Mutating a nanobody against the UPF0235 protein EYC69_13265

The nanobody covers a patch of EYC69_13265, a UPF0235 protein from Bacteroidota, formed by two helices, a short stretch of strand and the adjoining loops, including the end of the chain. Leucine, valine and phenylalanine side chains lie there among polar and charged ones.

Target sequence, possibly one domain of the protein: MTLFVRIKPNQRLDLIERVNNEWQIRLKAPAVDGKANDHLLTFLSQVLNLPKAAILIKRGHSSRMKYLEINATTDYVLGKLEALVNE

Starting nanobody: QVQLQQSGGGLVQAGGSLRLSCAASGRTSGIYVTGWFRQAPGKEREFVGGIARFSDDTTYADSVRGRFTISRDDAKATVYLQMNSLKPEDTAVYYCATSRGYPLPMAPEDAAIWGQGTQVTVSS

Backbone model:
Amino acid sequence: MTLFVRIKPNQRLDLIERVNNEWQIRLKAPAVDGKANDHLLTFLSQVLNLPKAAILIKRGHSSRMKYLEINATTDYVLGKLEALVNE
Amino acid sequence: QVQLQQSGGGLVQAGGSLRLSCAASGRTSGIYVTGWFRQAPGKEREFVGGIARFSDDTTYADSVRGRFTISRDDAKATVYLQMNSLKPEDTAVYYCATSRGYPLPMAPEDAAIWGQGTQVTVSS
């Protein structure tokens, strides 16, 4: 499945939000270099319970707005994301 | 809002075992990690171990590794702390807590909701 996410770097905790009908991910890591991208993939692997290799950045490697390809069903991914959102 | 109800503490002899429970009720959305902490008299609250919401990923403090095990029963919305080979230095009030984000190991400031605490006393 394909997921569009907005990255908010330099945060206190890694977490997932739903903001204005967009998925937003707060990351502790800085927005610079490949370290932020690796941190994003590690975080999503942990919270979605998927192999890190199942999550690919297809577009936006240098952007806060990223298109991800995730090797899992839409229902699986969205179900876990919705369960992790604080209201 | 989520509420955490603890049970299972008490008095045990050194070398013995106890199992603590942390049952979540109410709204459970936004839980990433459930952690266990302990606080001995005159000391700061310290992380004991934690478990991720959707996986078996666990983390333990060095002082309890190999003796304590954390497990989860999703049907009961309950996280357990199995404490084996207990020592007098394990004597403390034990707290469970949930986090808003994904911090393993968890610091006390990462906790959003705390359980009420349960006393564990290990006699020599």

Both chains are numbered sequentially, with no antibody numbering scheme. All structures here are computer models, and every effect on binding is predicted by scoring them rather than measured. Each variant is compared with the parent sequence, the best design up to that point. Mutations always refer to the nanobody.

1. The first variant combines G30A in CDR1 with D110S in CDR3. Gly30 forms a backbone-to-backbone hydrogen bond with target Ala83, while Asp110 makes a salt bridge with target Arg12 and rests against Leu13. Predicted binding is far weaker, and the parent stays. The model cannot place the variant reliably. Alanine may crowd a close backbone approach, and serine gives up the charge pairing, but their effects cannot be separated.

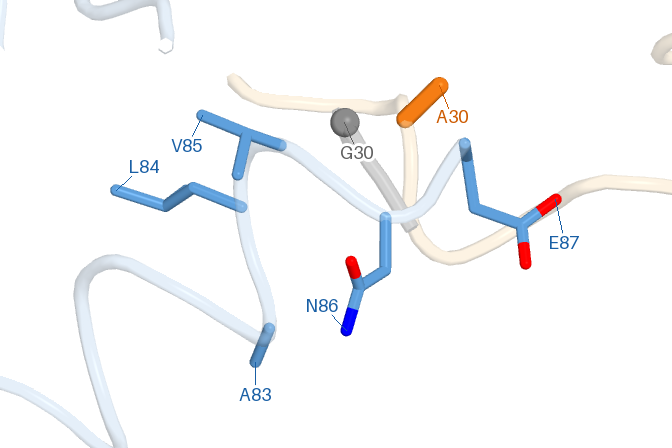
G30A beside target Ala83 to Glu87, with the old side chain in gray, the new one in orange and target residues in blue. The close-ups each come from a single predicted structure, whose polar contacts are dashed; the description keeps to bonds found in a majority of the models.

2. Y102F removes the hydroxyl from CDR3 Tyr102, which lies against target Phe43, Gln46 and Val47 and bonds backbone to backbone with Asp14. The score is essentially unchanged, so tyrosine is retained. Phenylalanine makes the same contacts, suggesting that the ring and main chain do the work and the hydroxyl adds little.

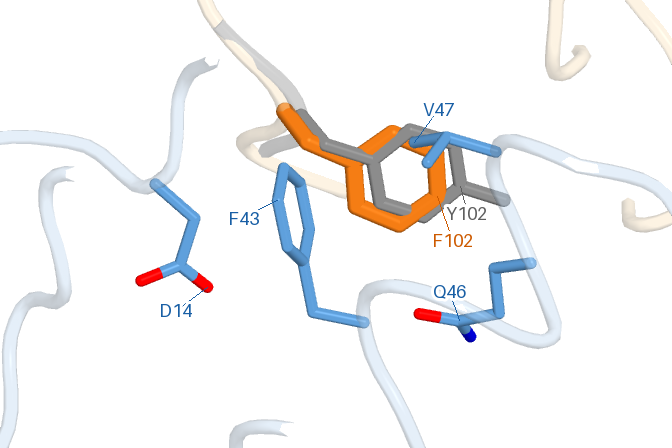
Y102F with target Asp14, Phe43, Gln46 and Val47.

3. A107R and A112S replace two CDR3 alanines, neither in consistent contact with the target. Predicted affinity holds level, and neither mutation is kept. The new arginine and serine also make no lasting contact, which fits the lack of effect.

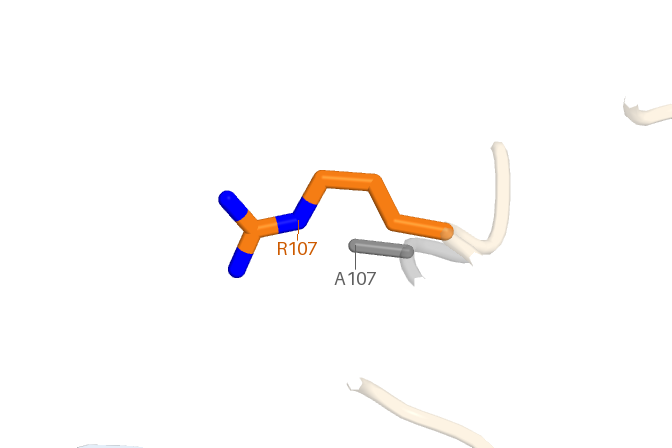
A107R, with no target residue near enough to draw.

4. S29N changes CDR1 Ser29, which only grazes target Ala83, Val85 and Asn86. This variant scores above the parent and takes its place. Asn29 forms a hydrogen bond to the backbone of target Glu82. Its longer side chain probably brings a donor group within reach of a carbonyl at the end of the helix.

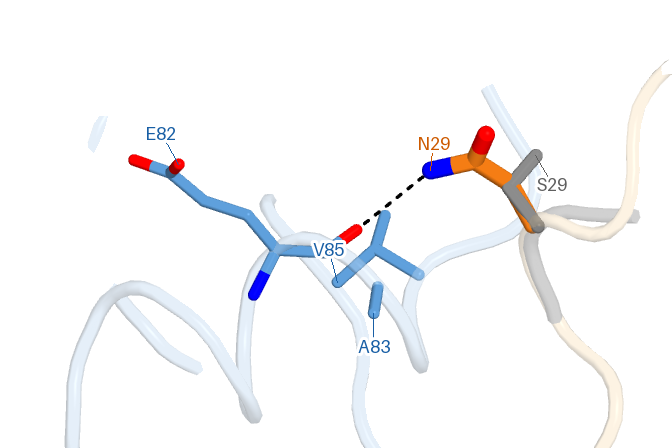
S29N with target Glu82, Ala83 and Val85.

5. S55T adds a methyl group to CDR2 Ser55, which sits against target Asn49. Predicted affinity falls, and serine stays. Threonine still touches Asn49, so the contacts do not explain the loss, though a branched side chain may fit this loop less comfortably.

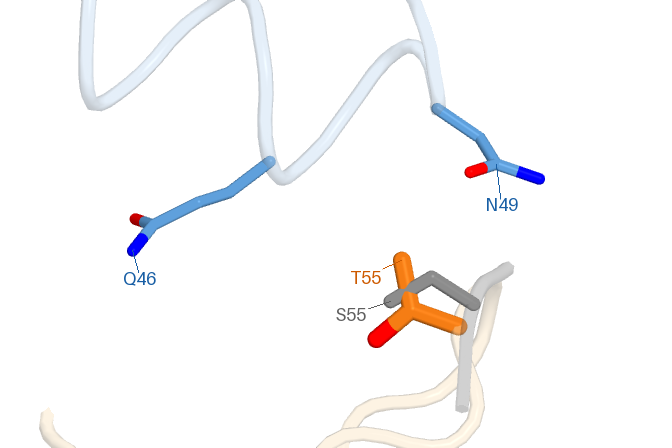
S55T with target Gln46 and Asn49.

6. A107R now appears alone, replacing a CDR3 alanine that has no stable contact with the target. It scores about even with the parent and is not adopted. Arg107 again finds no steady partner on the target.

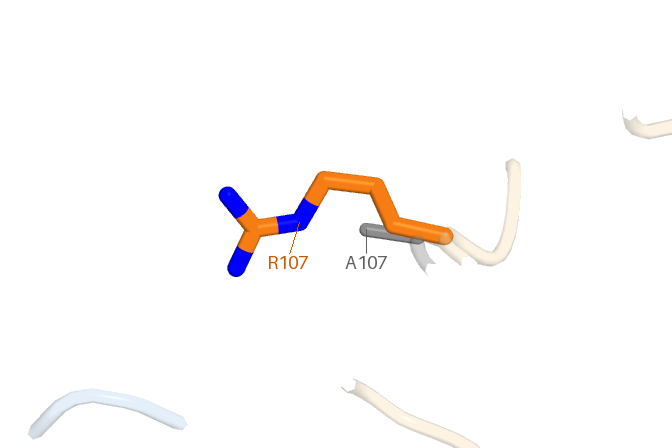
A107R, with no target residue within drawing range.

7. G30P is paired with E109S. Gly30 holds the backbone hydrogen bond to target Ala83, and CDR3 Glu109 only brushes target Arg12 in the current parent. The variant is far inferior by the score and is dropped. No dependable model of the complex emerges. Proline lacks a backbone NH and restricts the main chain, so it could disrupt the approach to Ala83. Both variants that replace Gly30 fare badly, which casts suspicion on that change, but each also removes an acidic residue near Arg12.

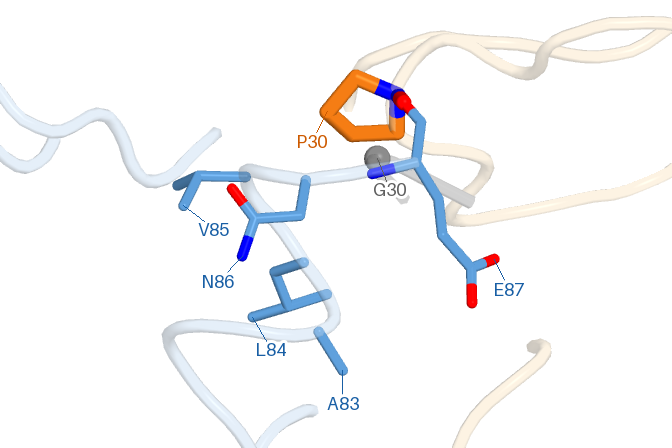
G30P with target Ala83, Leu84, Val85, Asn86 and Glu87.

8. N29D swaps an amide for a carboxylate at Asn29, the residue bonded to the backbone of target Glu82. Predicted affinity falls sharply, so asparagine remains. The variant's placement on the target is uncertain. Aspartate has nearly the same shape, but its charged side chain cannot donate a hydrogen bond, and it is plausibly repelled by Glu82 and the carbonyls at the helix end.

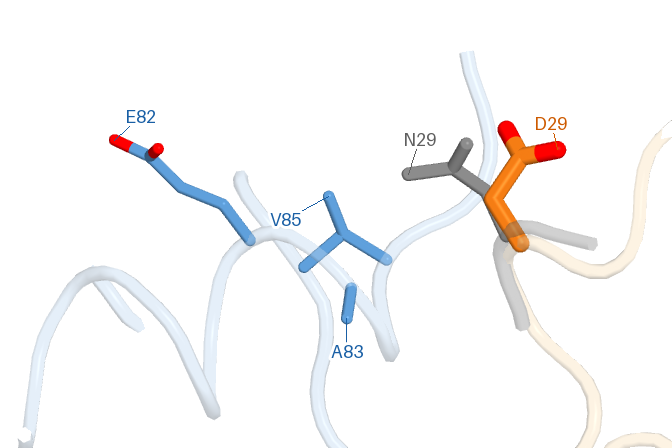
N29D with target Glu82, Ala83 and Val85.

9. D57R reverses the charge of CDR2 Asp57, which has no persistent contact with the target. Predicted binding is stronger, and the mutation joins S29N in the parent sequence. Arg57 lies against target Gln46. The long side chain seems to reach surface that aspartate cannot, although the change of charge could also contribute.

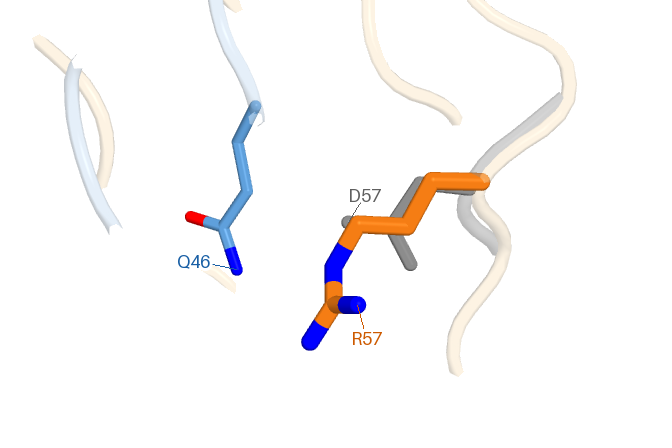
D57R with target Gln46.

10. P103A replaces CDR3 Pro103, whose ring rests on target Leu13. The variant scores far below the parent and is set aside. The model finds no trustworthy arrangement of the two proteins, so there are no new contacts to interpret. Alanine offers less nonpolar surface and more backbone freedom than proline, but whether either difference causes the drop is unclear.

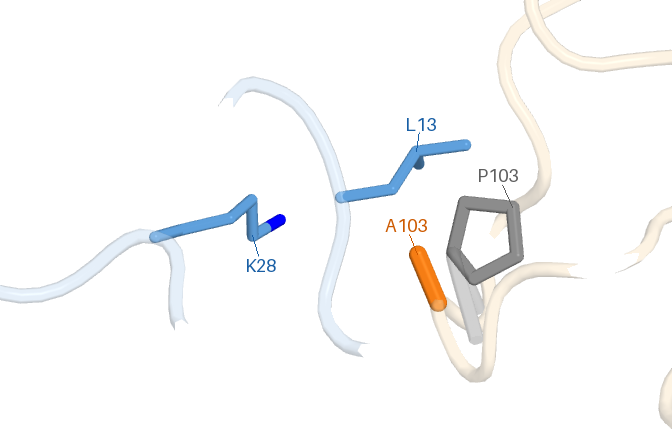
P103A laid onto the parent's pose, with target Leu13 and Lys28.

11. F54I puts a branched aliphatic side chain in place of CDR2 Phe54, which contacts target Lys80, Ala83 and Leu84 and hydrogen bonds to Asn49 through its backbone. Predicted binding is much weaker, and phenylalanine stays. Ile54 touches Val47, Lys80 and Leu84, but the Ala83 contact and the Asn49 bond are gone. Nanobody Tyr32 also loses its hydrogen bond to the backbone of target Leu84. Hydrophobicity alone appears insufficient here, with shape helping to seat the neighboring loops.

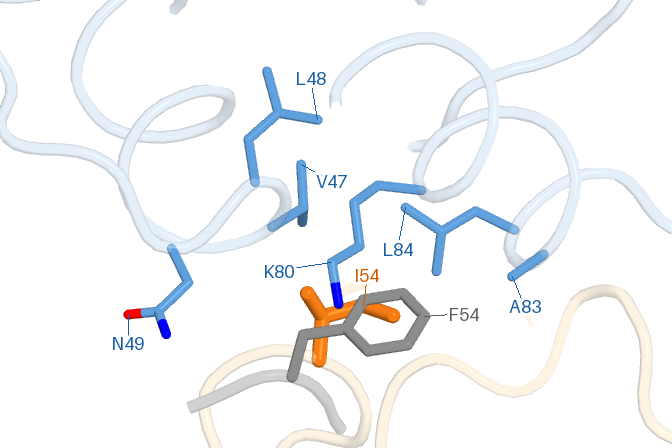
F54I with target Val47, Leu48, Asn49, Lys80, Ala83 and Leu84.

12. P103A and A107R are now combined in CDR3. In the parent, Pro103 leans on target Leu13 and Ala107 makes no regular contact. The pair is superior by the score, and both mutations are carried forward. Ala103 only skims Leu13, and Arg107 still has no steady partner, so the contacts do not account for the gain. P103A alone scores far below this same parent, while A107R makes no difference in earlier backgrounds. The two may jointly alter how the loop sits, but that is conjecture.

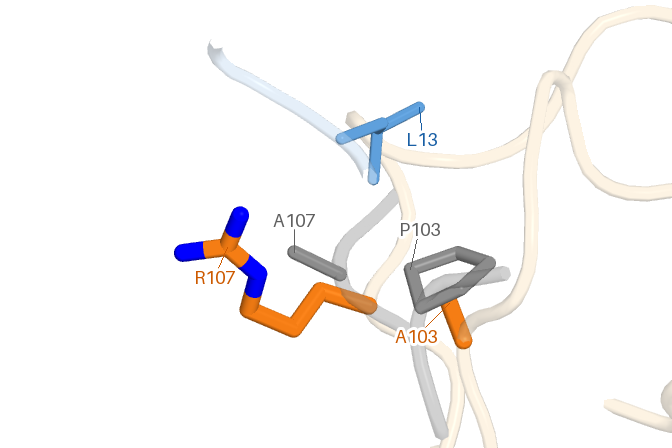
P103A and A107R, with target Leu13.

13. I31V shortens CDR1 Ile31, which has only a glancing contact with target Leu84. Predicted affinity stays about the same, and isoleucine is kept. Val31 lightly touches Ala83 and Leu84, while nanobody Arg27 no longer packs against target Glu87. Position 31 seems peripheral enough to accept a slightly smaller side chain.

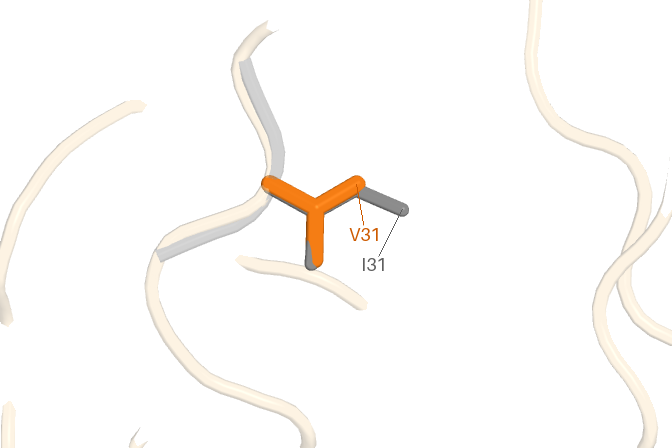
I31V, with no target residue close enough to show.

14. F54W enlarges the ring of Phe54, the CDR2 residue that lies on target Lys80, Ala83 and Leu84 and bonds to Asn49 through its main chain. Predicted affinity drops steeply, leaving the parent in place. Tryptophan touches the same helix residues but loses the Asn49 hydrogen bond, just as isoleucine does. Phenylalanine may have the size and shape to cover this patch while keeping the backbone in bonding position.

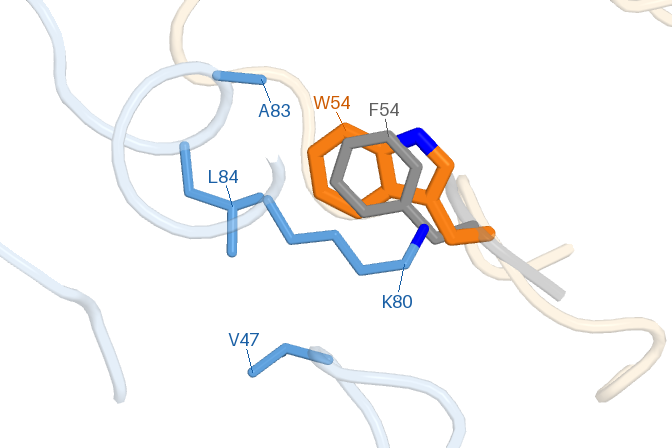
F54W with target Val47, Lys80, Ala83 and Leu84.

15. Y102M substitutes a flexible chain for the ring of Tyr102, which contacts target Phe43, Gln46 and Val47 and pairs its backbone with that of Asp14. By the score this variant is greatly inferior, and it is discarded. Methionine reaches the same helix residues, but the Asp14 bond disappears. In CDR1, Arg27 stops packing against target Glu87 and Tyr32 loses its bond to target Leu84. Since phenylalanine is tolerated, a rigid aromatic ring is probably what holds this part of the interface in register.

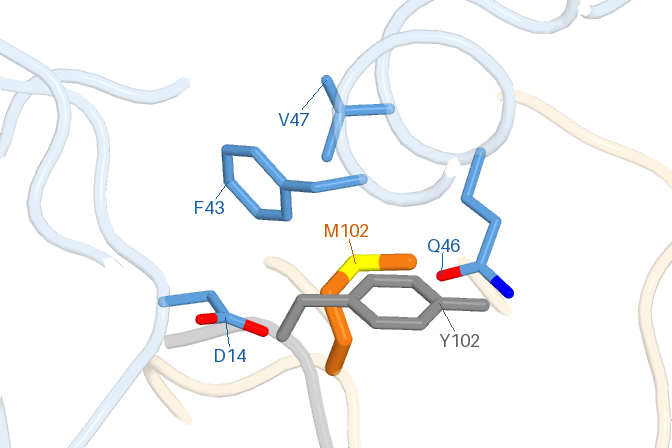
Y102M with target Asp14, Phe43, Gln46 and Val47.

16. R53P replaces CDR2 Arg53, which makes only slight contact with target Ala83. The variant scores below the parent and is not taken up. Pro53 packs against target Val47 and Leu84, and nanobody Arg57 regains a contact with target Gln46 that the current parent lacks. These additions do not explain the decline. Proline may strain the loop next to Phe54, or the lost positive charge may matter.

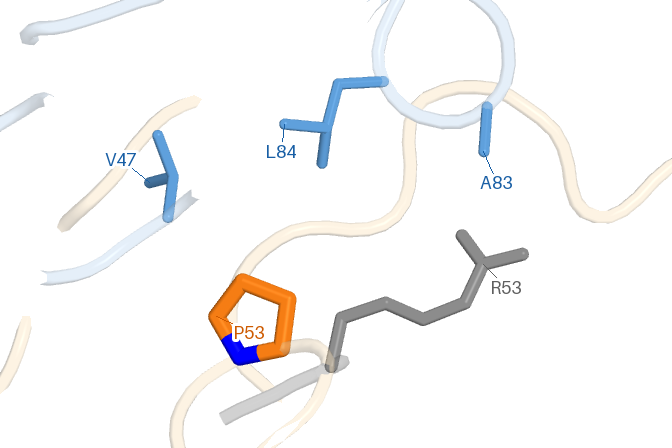
R53P with target Val47, Ala83 and Leu84.

The best design is variant 12, carrying S29N, D57R, P103A and A107R. Its predicted binding is far stronger than that of the starting nanobody, and its interface is modelled with confidence.

Final nanobody: QVQLQQSGGGLVQAGGSLRLSCAASGRTNGIYVTGWFRQAPGKEREFVGGIARFSDRTTYADSVRGRFTISRDDAKATVYLQMNSLKPEDTAVYYCATSRGYALPMRPEDAAIWGQGTQVTVSS

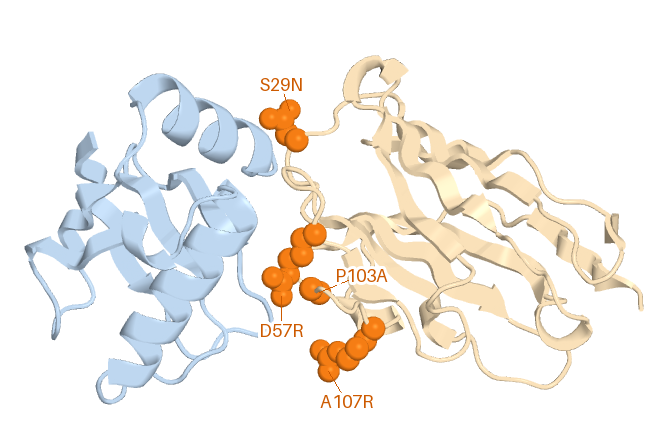
The final complex, with the target in pale blue, the nanobody in pale orange and side chains that differ from the start as orange spheres.

On this target, the predictions favor aromatic side chains on the nonpolar patch, supported by hydrogen bonds involving the main chain. Nanobody Phe54 covers target Lys80, Ala83 and Leu84, and neither isoleucine nor tryptophan can stand in for it. Position 102 suits tyrosine or phenylalanine against target Phe43, Gln46 and Val47. Nanobody Tyr32, never mutated, contacts target Leu15, Phe43, Val47 and Leu84 and bonds to the backbones of Ile16 and Leu84.

Around that core, the models favor asparagine at nanobody position 29 for the backbone of target Glu82, and serine at 55 beside target Asn49. They retain Gly30 against target Ala83 and the untested salt bridge from Arg27 to target Glu87. Arginine is preferred to aspartate at 57, although its Gln46 contact does not persist in the final model, and alanine at 103 is favored only together with Arg107. The predictions argue against aspartate at 29, proline at 53, threonine at 55 and methionine at 102, and they suggest caution in replacing Gly30. A substitute that touches the same target residues can still score poorly, especially when a backbone hydrogen bond is lost.